The binder, a 118-residue nanobody, covered a largely helical surface of a ParB/Sulfiredoxin domain-containing protein from Rhodospirillales, where acidic side chains lay beside nonpolar patches and exposed backbone. Every structure described here, and every gain, loss or tie, was computed rather than measured.

Target sequence: MGIRLEERDLLDVAVEHGLKDYPFWAGAERRITDADIDRALAEERLIAPDDNRDPNTPMSAEEHAARVAWLVRHGDFRRMNLVFRNGRLCDGNHRFAACLYAGIERIRCVFMETDTVQAAAAA

Starting binder: QVQLQESGGGLVQPGGSLRLSCAASGSTFNIVSMGWYRQVPGKERELVATINRLGRTTFADSARGRFTISRGNAKNTVYLQMNNLKPEDTAVYYCWSALIGTGNGNTWGQGTQVTVSS

The two are predicted to dock like this:
């Protein structure tokens, strides 16, 4: 497993990895909007990342926006990571959305390559 | 700490226009979004319009097409232009701001009354 840690421009890393706007979460009825996040913040509807929830009930767009809003309110953007595995964002979709909403210009990124890539290079 | 000062409310006839202003002061560098909510007595506050740090705007369905929101050159003042006002727009209008990463979240203005009546 090859691992690189880099601080990157958010928009550059997004373009490089095909991230065009807010993520579309499976099970949500629609993509979240700025308005969803605005309402969640103003109305104090925040969902912490580690909230216990019924895992059999998918989060709605509004609930995803509430999690993004929690990160905007409470997140430490200097400590947040986006994690990419073999060129795909595999962890940090809500963090990415929070950065995009808040206009964060730079973000820490972890890039991970599988052992298959390392094994091929060694061969 | 951020403080918000509204102005521009008043009495207007149906079909008229008003322009609301909101000036933010204090530690404004953390403001990520500003805008307007309104409240009719006995009802919950509802979103009217917002503008974020990137200049992207949102509007409630009732406001879309009639209201516009803009930011002043210094970016610490937000304006709500309300056109074709209706009696249903009568409410107290509150300036709102959201702050990034502070845990304290929202700042609200004191409110300004908008009354639309003949």
């Amino acid at each position: 497993m090859g691992i690189r840690l880099e601080e990157r421009d958010l928009l550059d890393v997004a373009v490089e990895h095909g991230l065009k706007d807010y993520p579309f979460w499976a099970g949500a009825e629609r993509r979240i909007t700025d308005a969803d996040i605005d309402r969640a913040l103003a109305e104090e509807r925040l969902i912490a990342p580690d909230d216990n929830r019924d895992p059999n009930t998918p989060m709605s767009a509004e609930e995803h926006a509430a999690r993004v809003a929690w990160l905007v309110r409470h997140g430490d953007f200097r400590r947040m990571n986006l994690v990419f595995r073999n060129g795909r964002l595999c962890d940090g979709n809500h963090r990415f959305a929070a950065c995009l909403y808040a206009g964060i210009e730079r973000i820490r990124c972890v890039f991970m390559e599988t052992d298959t890539v390392q094994a091929a290079a060694a061969a | 700490q951020v403080q918000l000062q509204e102005s521009g409310g008043g009495l207007v006839q149906p079909g008229g226009s008003l322009r609301l202003s909101c000036a933010a002061s204090g530690s404004t560098f953390n403001i990520v979004s500003m805008g307007w909510y309104r409240q009719v007595p006995g009802k919950e506050r509802e979103l009217v319009a917002t503008i974020n740090r990137l200049g992207r705007t949102t509007f409630a369905d009732s406001a879309r097409g009639r209201f516009t929101i803009s930011r002043g050159n210094a970016k610490n003042t937000v304006y709500l232009q309300m056109n074709n006002l209706k009696p249903e727009d009568t409410a107290v209008y509150y300036c709102w701001s959201a702050l990034i990463g502070t845990g304290n979240g929202n700042t609200w203005g004191q409110g300004t009354q908008v009354t639309v009546s003949s």

Residues were numbered sequentially along each chain, not by an antibody scheme. The binder's CDR1 and CDR2 loops faced target Asp34, Asp38 and Tyr101 to Gly103. Its framework rested on target Arg39 and Ala42, and CDR3 reached target Val72 and Arg73.

## Mutant 1

Binder threonine 58 was changed to serine and isoleucine 100 to leucine. Thr58 had rested on target Asp34 and Ala35, while Ile100 had only grazed target Val72, Phe77, Ala102 and Ile104. Under these mutations, interaction with the target was predicted to be favoured, and both were carried forward. Ser58 kept the Ala35 contact, and the leucine settled against Val72, Phe77 and Ala102. Its shape may have suited this nonpolar patch better, although neither mutation was tested alone.

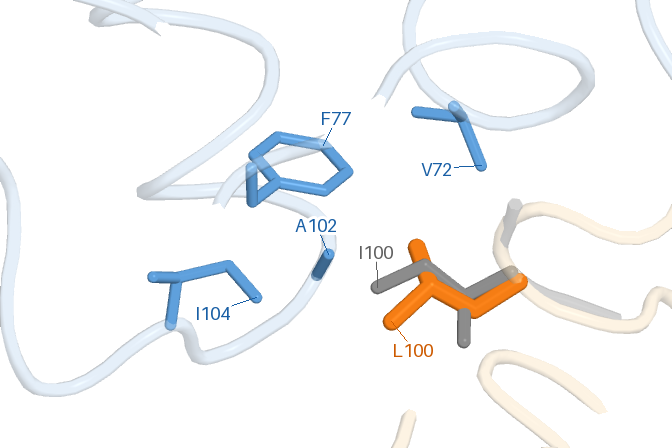
Isoleucine 100 to leucine beside target Val72, Phe77, Ala102 and Ile104, with the old side chain gray, the new one orange and target residues blue. These views use one predicted model apiece and draw its polar contacts as dashes; the text follows the consensus of the predictions, so the two can differ.

## Mutant 2

Binder leucine 99 was changed to alanine and asparagine 104 to serine. They had lightly touched target Val72 and Arg73, respectively. Predicted binding came out about equal to the running best, which was retained. Ala99 made no lasting contact, Ser104 still brushed Arg73, and binder Gly103 lost its backbone hydrogen bond to that residue. Both original side chains probably contributed little.

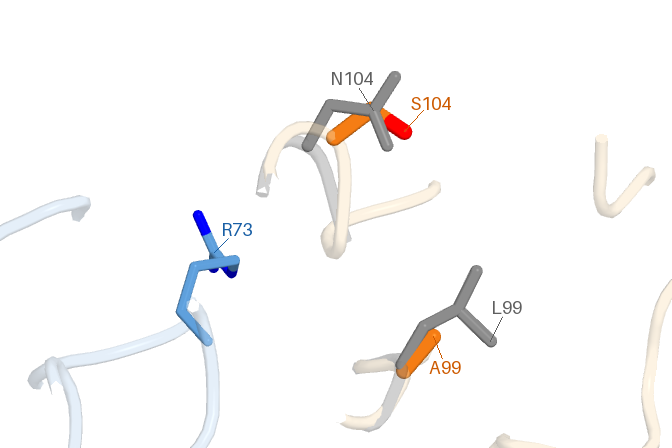
Leucine 99 to alanine and asparagine 104 to serine, with target Arg73.

## Mutant 3

Binder arginine 53 was changed to phenylalanine and leucine 54 to tyrosine. Arg53 had hydrogen-bonded to the backbone of target Ala102, and Leu54 had lain against target Gly103. Carrying both, the binder was impaired in predicted binding relative to the running best. Both rings lay on target Gly103, and hydrogen bonds to target Ala102, Tyr22 and Arg73 were lost. Two adjacent aromatics may have shifted the loop.

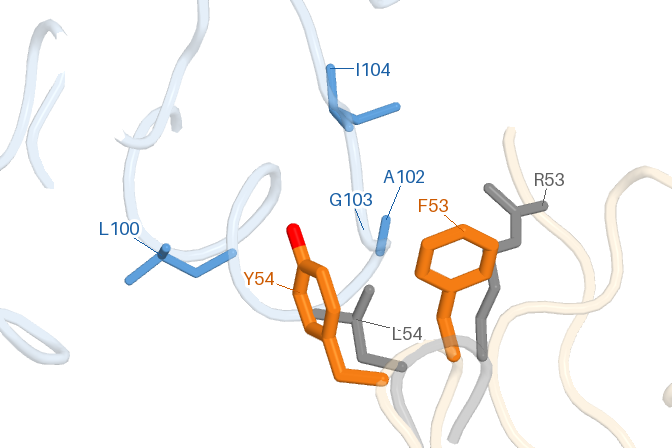
Arginine 53 to phenylalanine and leucine 54 to tyrosine, near target Ala102 and Gly103.

## Mutant 4

Binder leucine 100 was changed to glutamate and glycine 105 to lysine. The leucine had covered target Val72, Phe77 and Ala102, and the glycine had skimmed target Arg73. The modelled interaction suffered greatly. Glu100 retained only Phe77, while Lys105 remained marginal. Placing a charge on a nonpolar patch was a plausible cause.

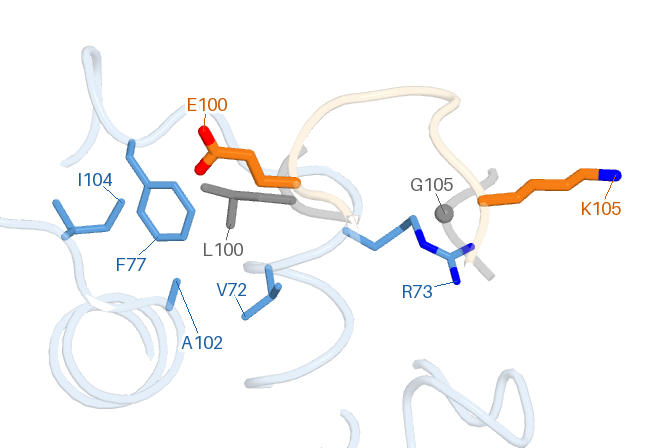
Leucine 100 to glutamate and glycine 105 to lysine, near target Val72, Arg73 and Phe77.

## Mutant 5

Binder arginine 56 was changed to tyrosine and asparagine 106 to phenylalanine. Arg56 had formed a salt bridge with target Asp34 and hydrogen bonds to target Tyr22 and the target Leu100 backbone. Asn106 had hydrogen-bonded to target Glu44, Arg73 and the backbone of Leu41 and Ala42. The prediction was a large regression from the running best. No reliable binding arrangement emerged, perhaps because the rings could not reproduce either polar network.

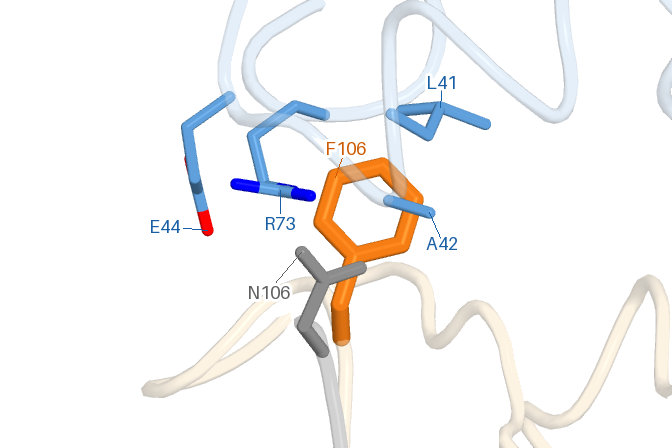
Asparagine 106 to phenylalanine, overlaid on the earlier pose, with target Leu41, Ala42, Glu44 and Arg73.

## Mutant 6

Binder arginine 53 was changed to histidine and arginine 56 to glycine, replacing the partners of target Ala102 and Asp34. Interaction was predicted to be strongly disfavoured. His53 preserved the Ala102 contacts, whereas Gly56 scarcely reached Asp34. Loss of the Arg56 salt bridge and hydrogen bonds was the likelier cause.

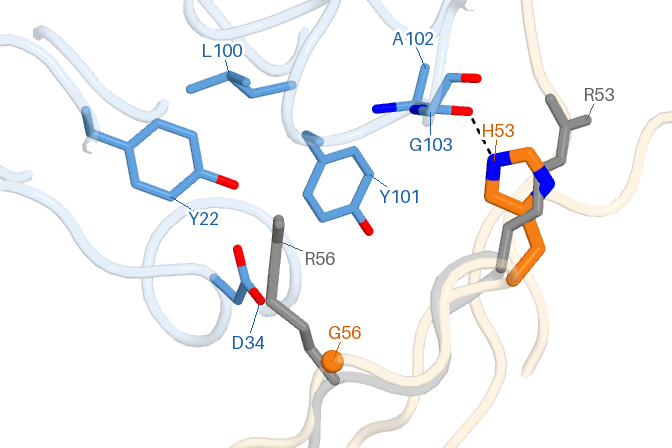
Arginine 53 to histidine and arginine 56 to glycine, near target Tyr22, Asp34 and Ala102.

## Mutant 7

Binder arginine 56 was changed to histidine and glycine 103 to aspartate. The arginine had paired with target Asp34, and the glycine had bonded backbone to backbone with target Arg73. Computed binding came out far weaker than for the running best. The binder could not be placed with confidence. Histidine was probably too short and too weakly charged to replace arginine, and aspartate may have strained CDR3.

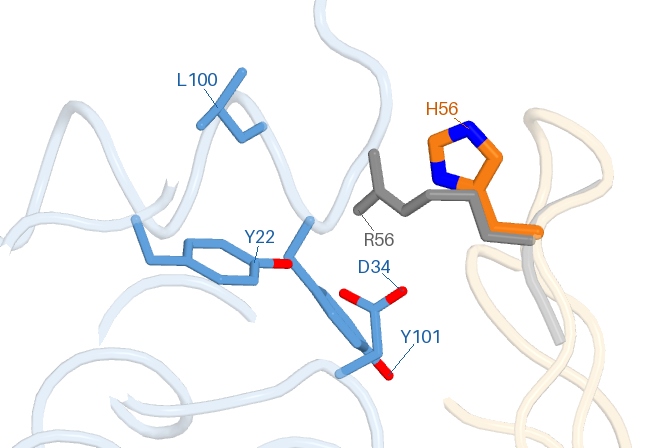
Arginine 56 to histidine, near target Tyr22 and Asp34.

## Mutant 8

Binder valine 32 was changed to arginine and glycine 105 to serine. Val32 had sat against target Tyr101 and Ala102, with Gly105 at the edge of target Arg73. Carrying these, the binder was severely impaired in predicted binding. Its position was uncertain, possibly because a long, charged side chain did not fit the valine's place.

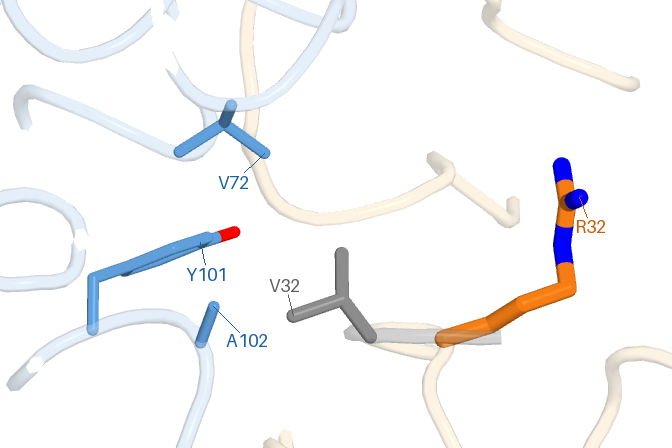
Valine 32 to arginine, overlaid on the earlier pose, with target Val72, Tyr101 and Ala102.

## Mutant 9

Binder asparagine 52 was changed to threonine and glycine 105 to serine. Asn52 had only brushed target Asp34 and Tyr101, as Gly105 had target Arg73. The modelled interaction benefited, and both mutations joined the running best. Thr52 pressed against Asp34 and Tyr101, while Ser105 stayed peripheral. Binder Tyr37 gained a hydrogen bond to the target Asp38 backbone, and binder Leu47 and Arg56 gained packing, though binder Val32 left Tyr101. Threonine's branched side chain may have seated CDR2 more snugly. The tolerance of Ser105 here also implicated Arg32 in mutant 8.

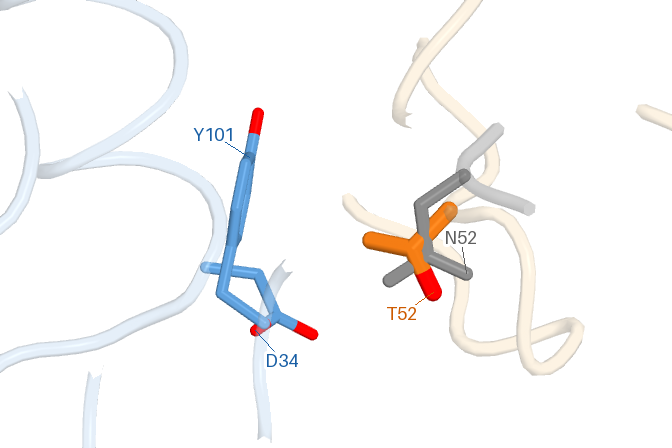
Asparagine 52 to threonine, beside target Asp34 and Tyr101.

## Mutant 10

Binder leucine 54 was changed to isoleucine and serine 58 to phenylalanine. They had rested on target Gly103 and Ala35, respectively. The computed result was a large regression from the running best. Phe58 still met Ala35, but Ile54 made only glancing contact, and binder Tyr37 and Arg56 lost hydrogen bonds. Altered branching or added bulk may have displaced CDR2.

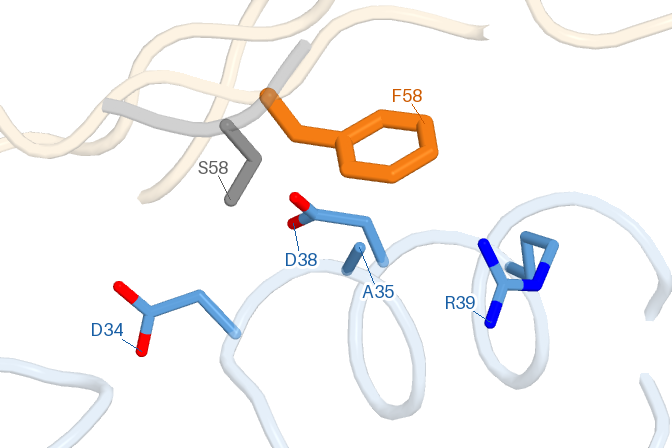
Serine 58 to phenylalanine, near target Asp34, Ala35, Asp38 and Arg39.

## Mutant 11

Binder valine 32 was changed to isoleucine and leucine 54 to tryptophan, enlarging the residues against target Ala102 and Gly103. Interaction was predicted to be heavily disfavoured. No dependable pose was found, so crowding remained only a possible explanation.

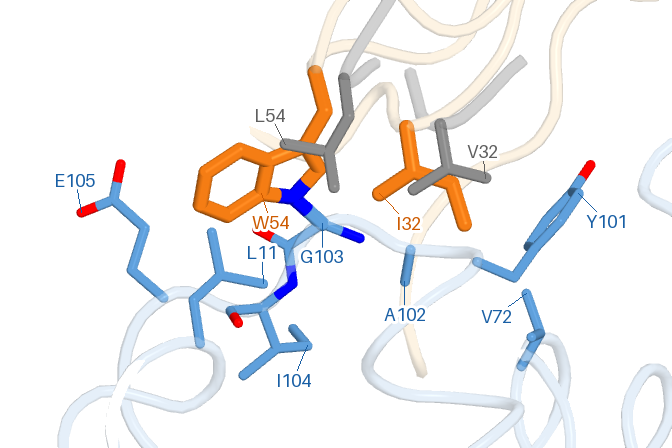
Valine 32 to isoleucine and leucine 54 to tryptophan, near target Tyr101, Ala102 and Gly103.

## Mutant 12

Binder threonine 52 was returned to asparagine and serine 58 to threonine. Thr52 had contacted target Asp34 and Tyr101, and Ser58 target Ala35. Predicted binding came out weaker than for the running best. Thr58 added a hydrogen bond to target Asp38, but Asn52 sat loosely, and binder Leu47 and Arg56 lost packing. Close fit apparently mattered more than the extra bond.

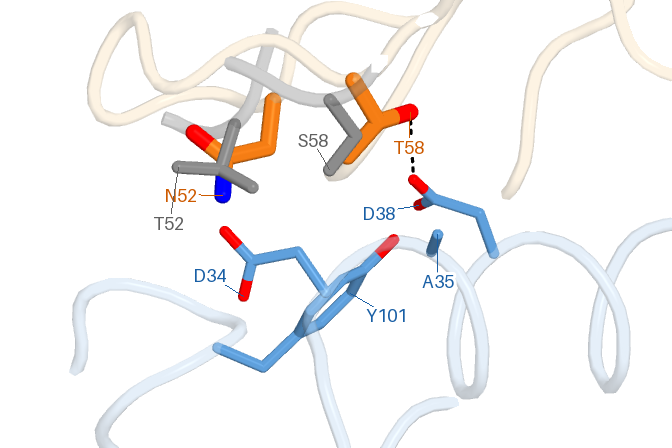
Threonine 52 to asparagine and serine 58 to threonine, with target Asp34, Ala35, Asp38 and Tyr101.

## Mutant 13

Binder leucine 54 was changed to tyrosine and serine 58 to lysine, at the contacts with target Gly103 and Ala35. With this pair, the binder was greatly impaired in modelled binding. The complex was too uncertain to show why, although the result fitted limited room at either position.

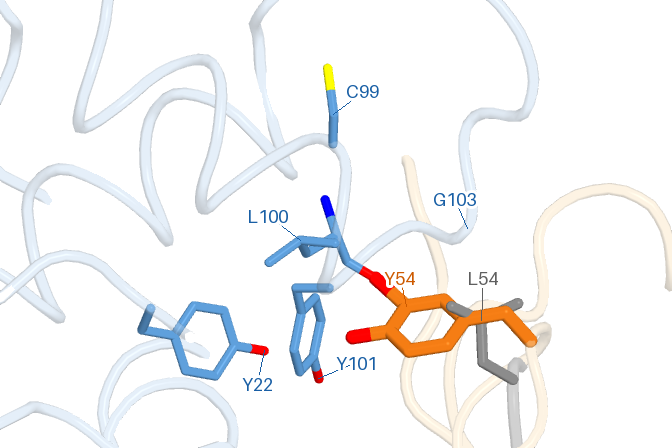
Leucine 54 to tyrosine, near target Leu100, Tyr101 and Gly103.

## Mutant 14

Binder arginine 56 was changed to tyrosine and glycine 103 to aspartate. The arginine had engaged target Tyr22, Asp34 and Leu100, and the glycine target Arg73. The predicted interaction suffered severely, and no trustworthy pose remained. As in mutant 7, either the lost charge pair or reduced loop flexibility could have been responsible.

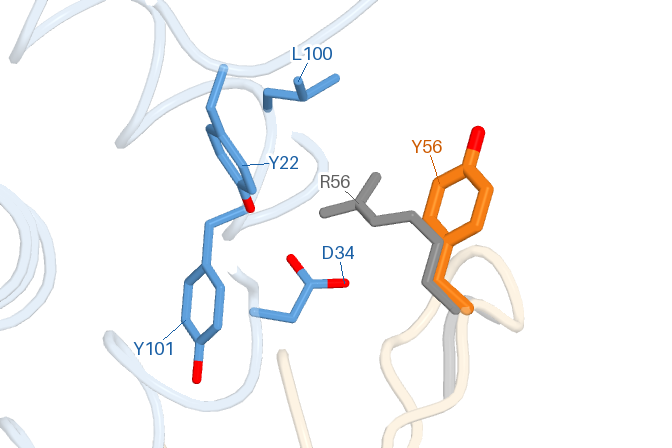
Arginine 56 to tyrosine, overlaid on the earlier pose, with target Tyr22 and Asp34.

## Mutant 15

Binder threonine 50 was changed to asparagine and arginine 56 to serine. Thr50 had hydrogen-bonded to target Asp38, one helical turn from the arginine's partner, Asp34. The prediction was a steep regression from the running best. The binder's placement was unresolved, plausibly because contacts with both aspartates were disturbed.

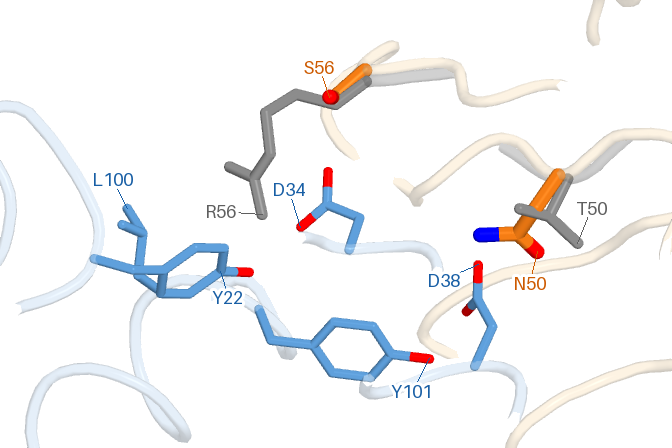
Threonine 50 to asparagine and arginine 56 to serine, overlaid on the earlier pose, with target Asp34 and Asp38.

## Mutant 16

Binder serine 33 was changed to tyrosine and alanine 98 to leucine. Ser33 had hydrogen-bonded to target Asp38, and Ala98 had just reached target Leu41. Interaction was computed to be strongly disfavoured. No convincing complex emerged, and the larger side chains may have lacked room against this helix.

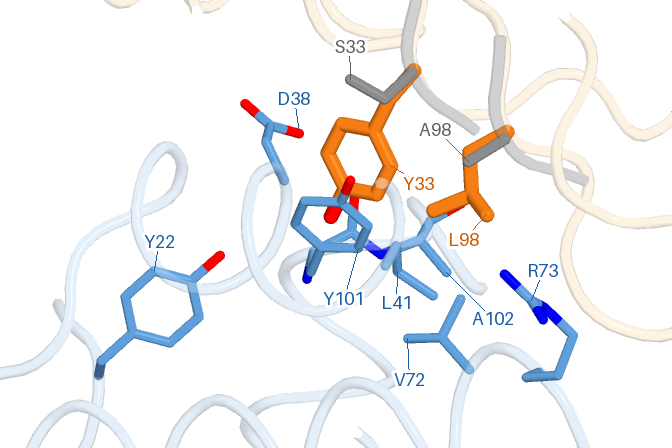
Serine 33 to tyrosine and alanine 98 to leucine, overlaid on the earlier pose, with target Asp38 and Leu41.

## What the predictions favoured

The overall best was mutant 9, which carried Thr52, Ser58, Leu100 and Ser105 and was predicted to bind far better than the starting binder.

Final binder: QVQLQESGGGLVQPGGSLRLSCAASGSTFNIVSMGWYRQVPGKERELVATITRLGRTSFADSARGRFTISRGNAKNTVYLQMNNLKPEDTAVYYCWSALLGTGNSNTWGQGTQVTVSS

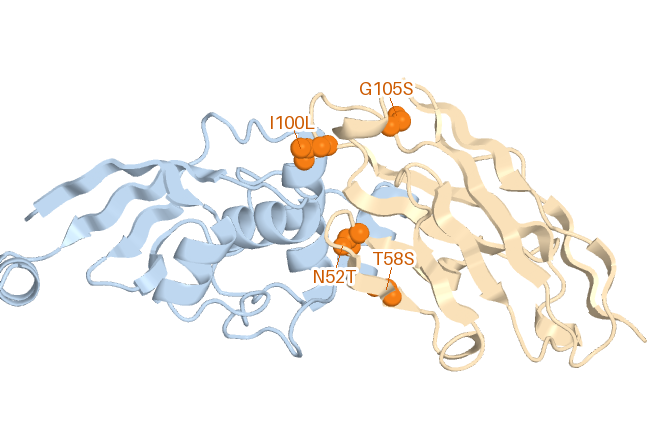
The final complex, with the target pale blue, the binder pale orange and side chains that differ from the start as orange spheres.

The predictions most consistently favoured arginine at binder position 56, whose length and charge suited target Asp34 and Tyr22. Every mutant lacking it fared far worse, although each also carried a second mutation. The best design also kept small hydroxyl residues at binder positions 33 and 50 for target Asp38, asparagine at 106 for the polar groups around target Glu44, and a glycine-rich CDR3 along the backbone of target Val72 and Arg73.

For packing, the predictions favoured modest side chains on the binder: valine at 32, threonine at 52, leucine at 54, serine at 58, and leucine at 100 against target Phe77. Binder Tyr37, Trp96 and Trp108 covered target Ala42 but were never varied. As far as paired mutations could show, the changes to avoid were extra bulk at these close contacts, charge on the Phe77 patch, and aromatic rings in place of hydrogen-bonding side chains.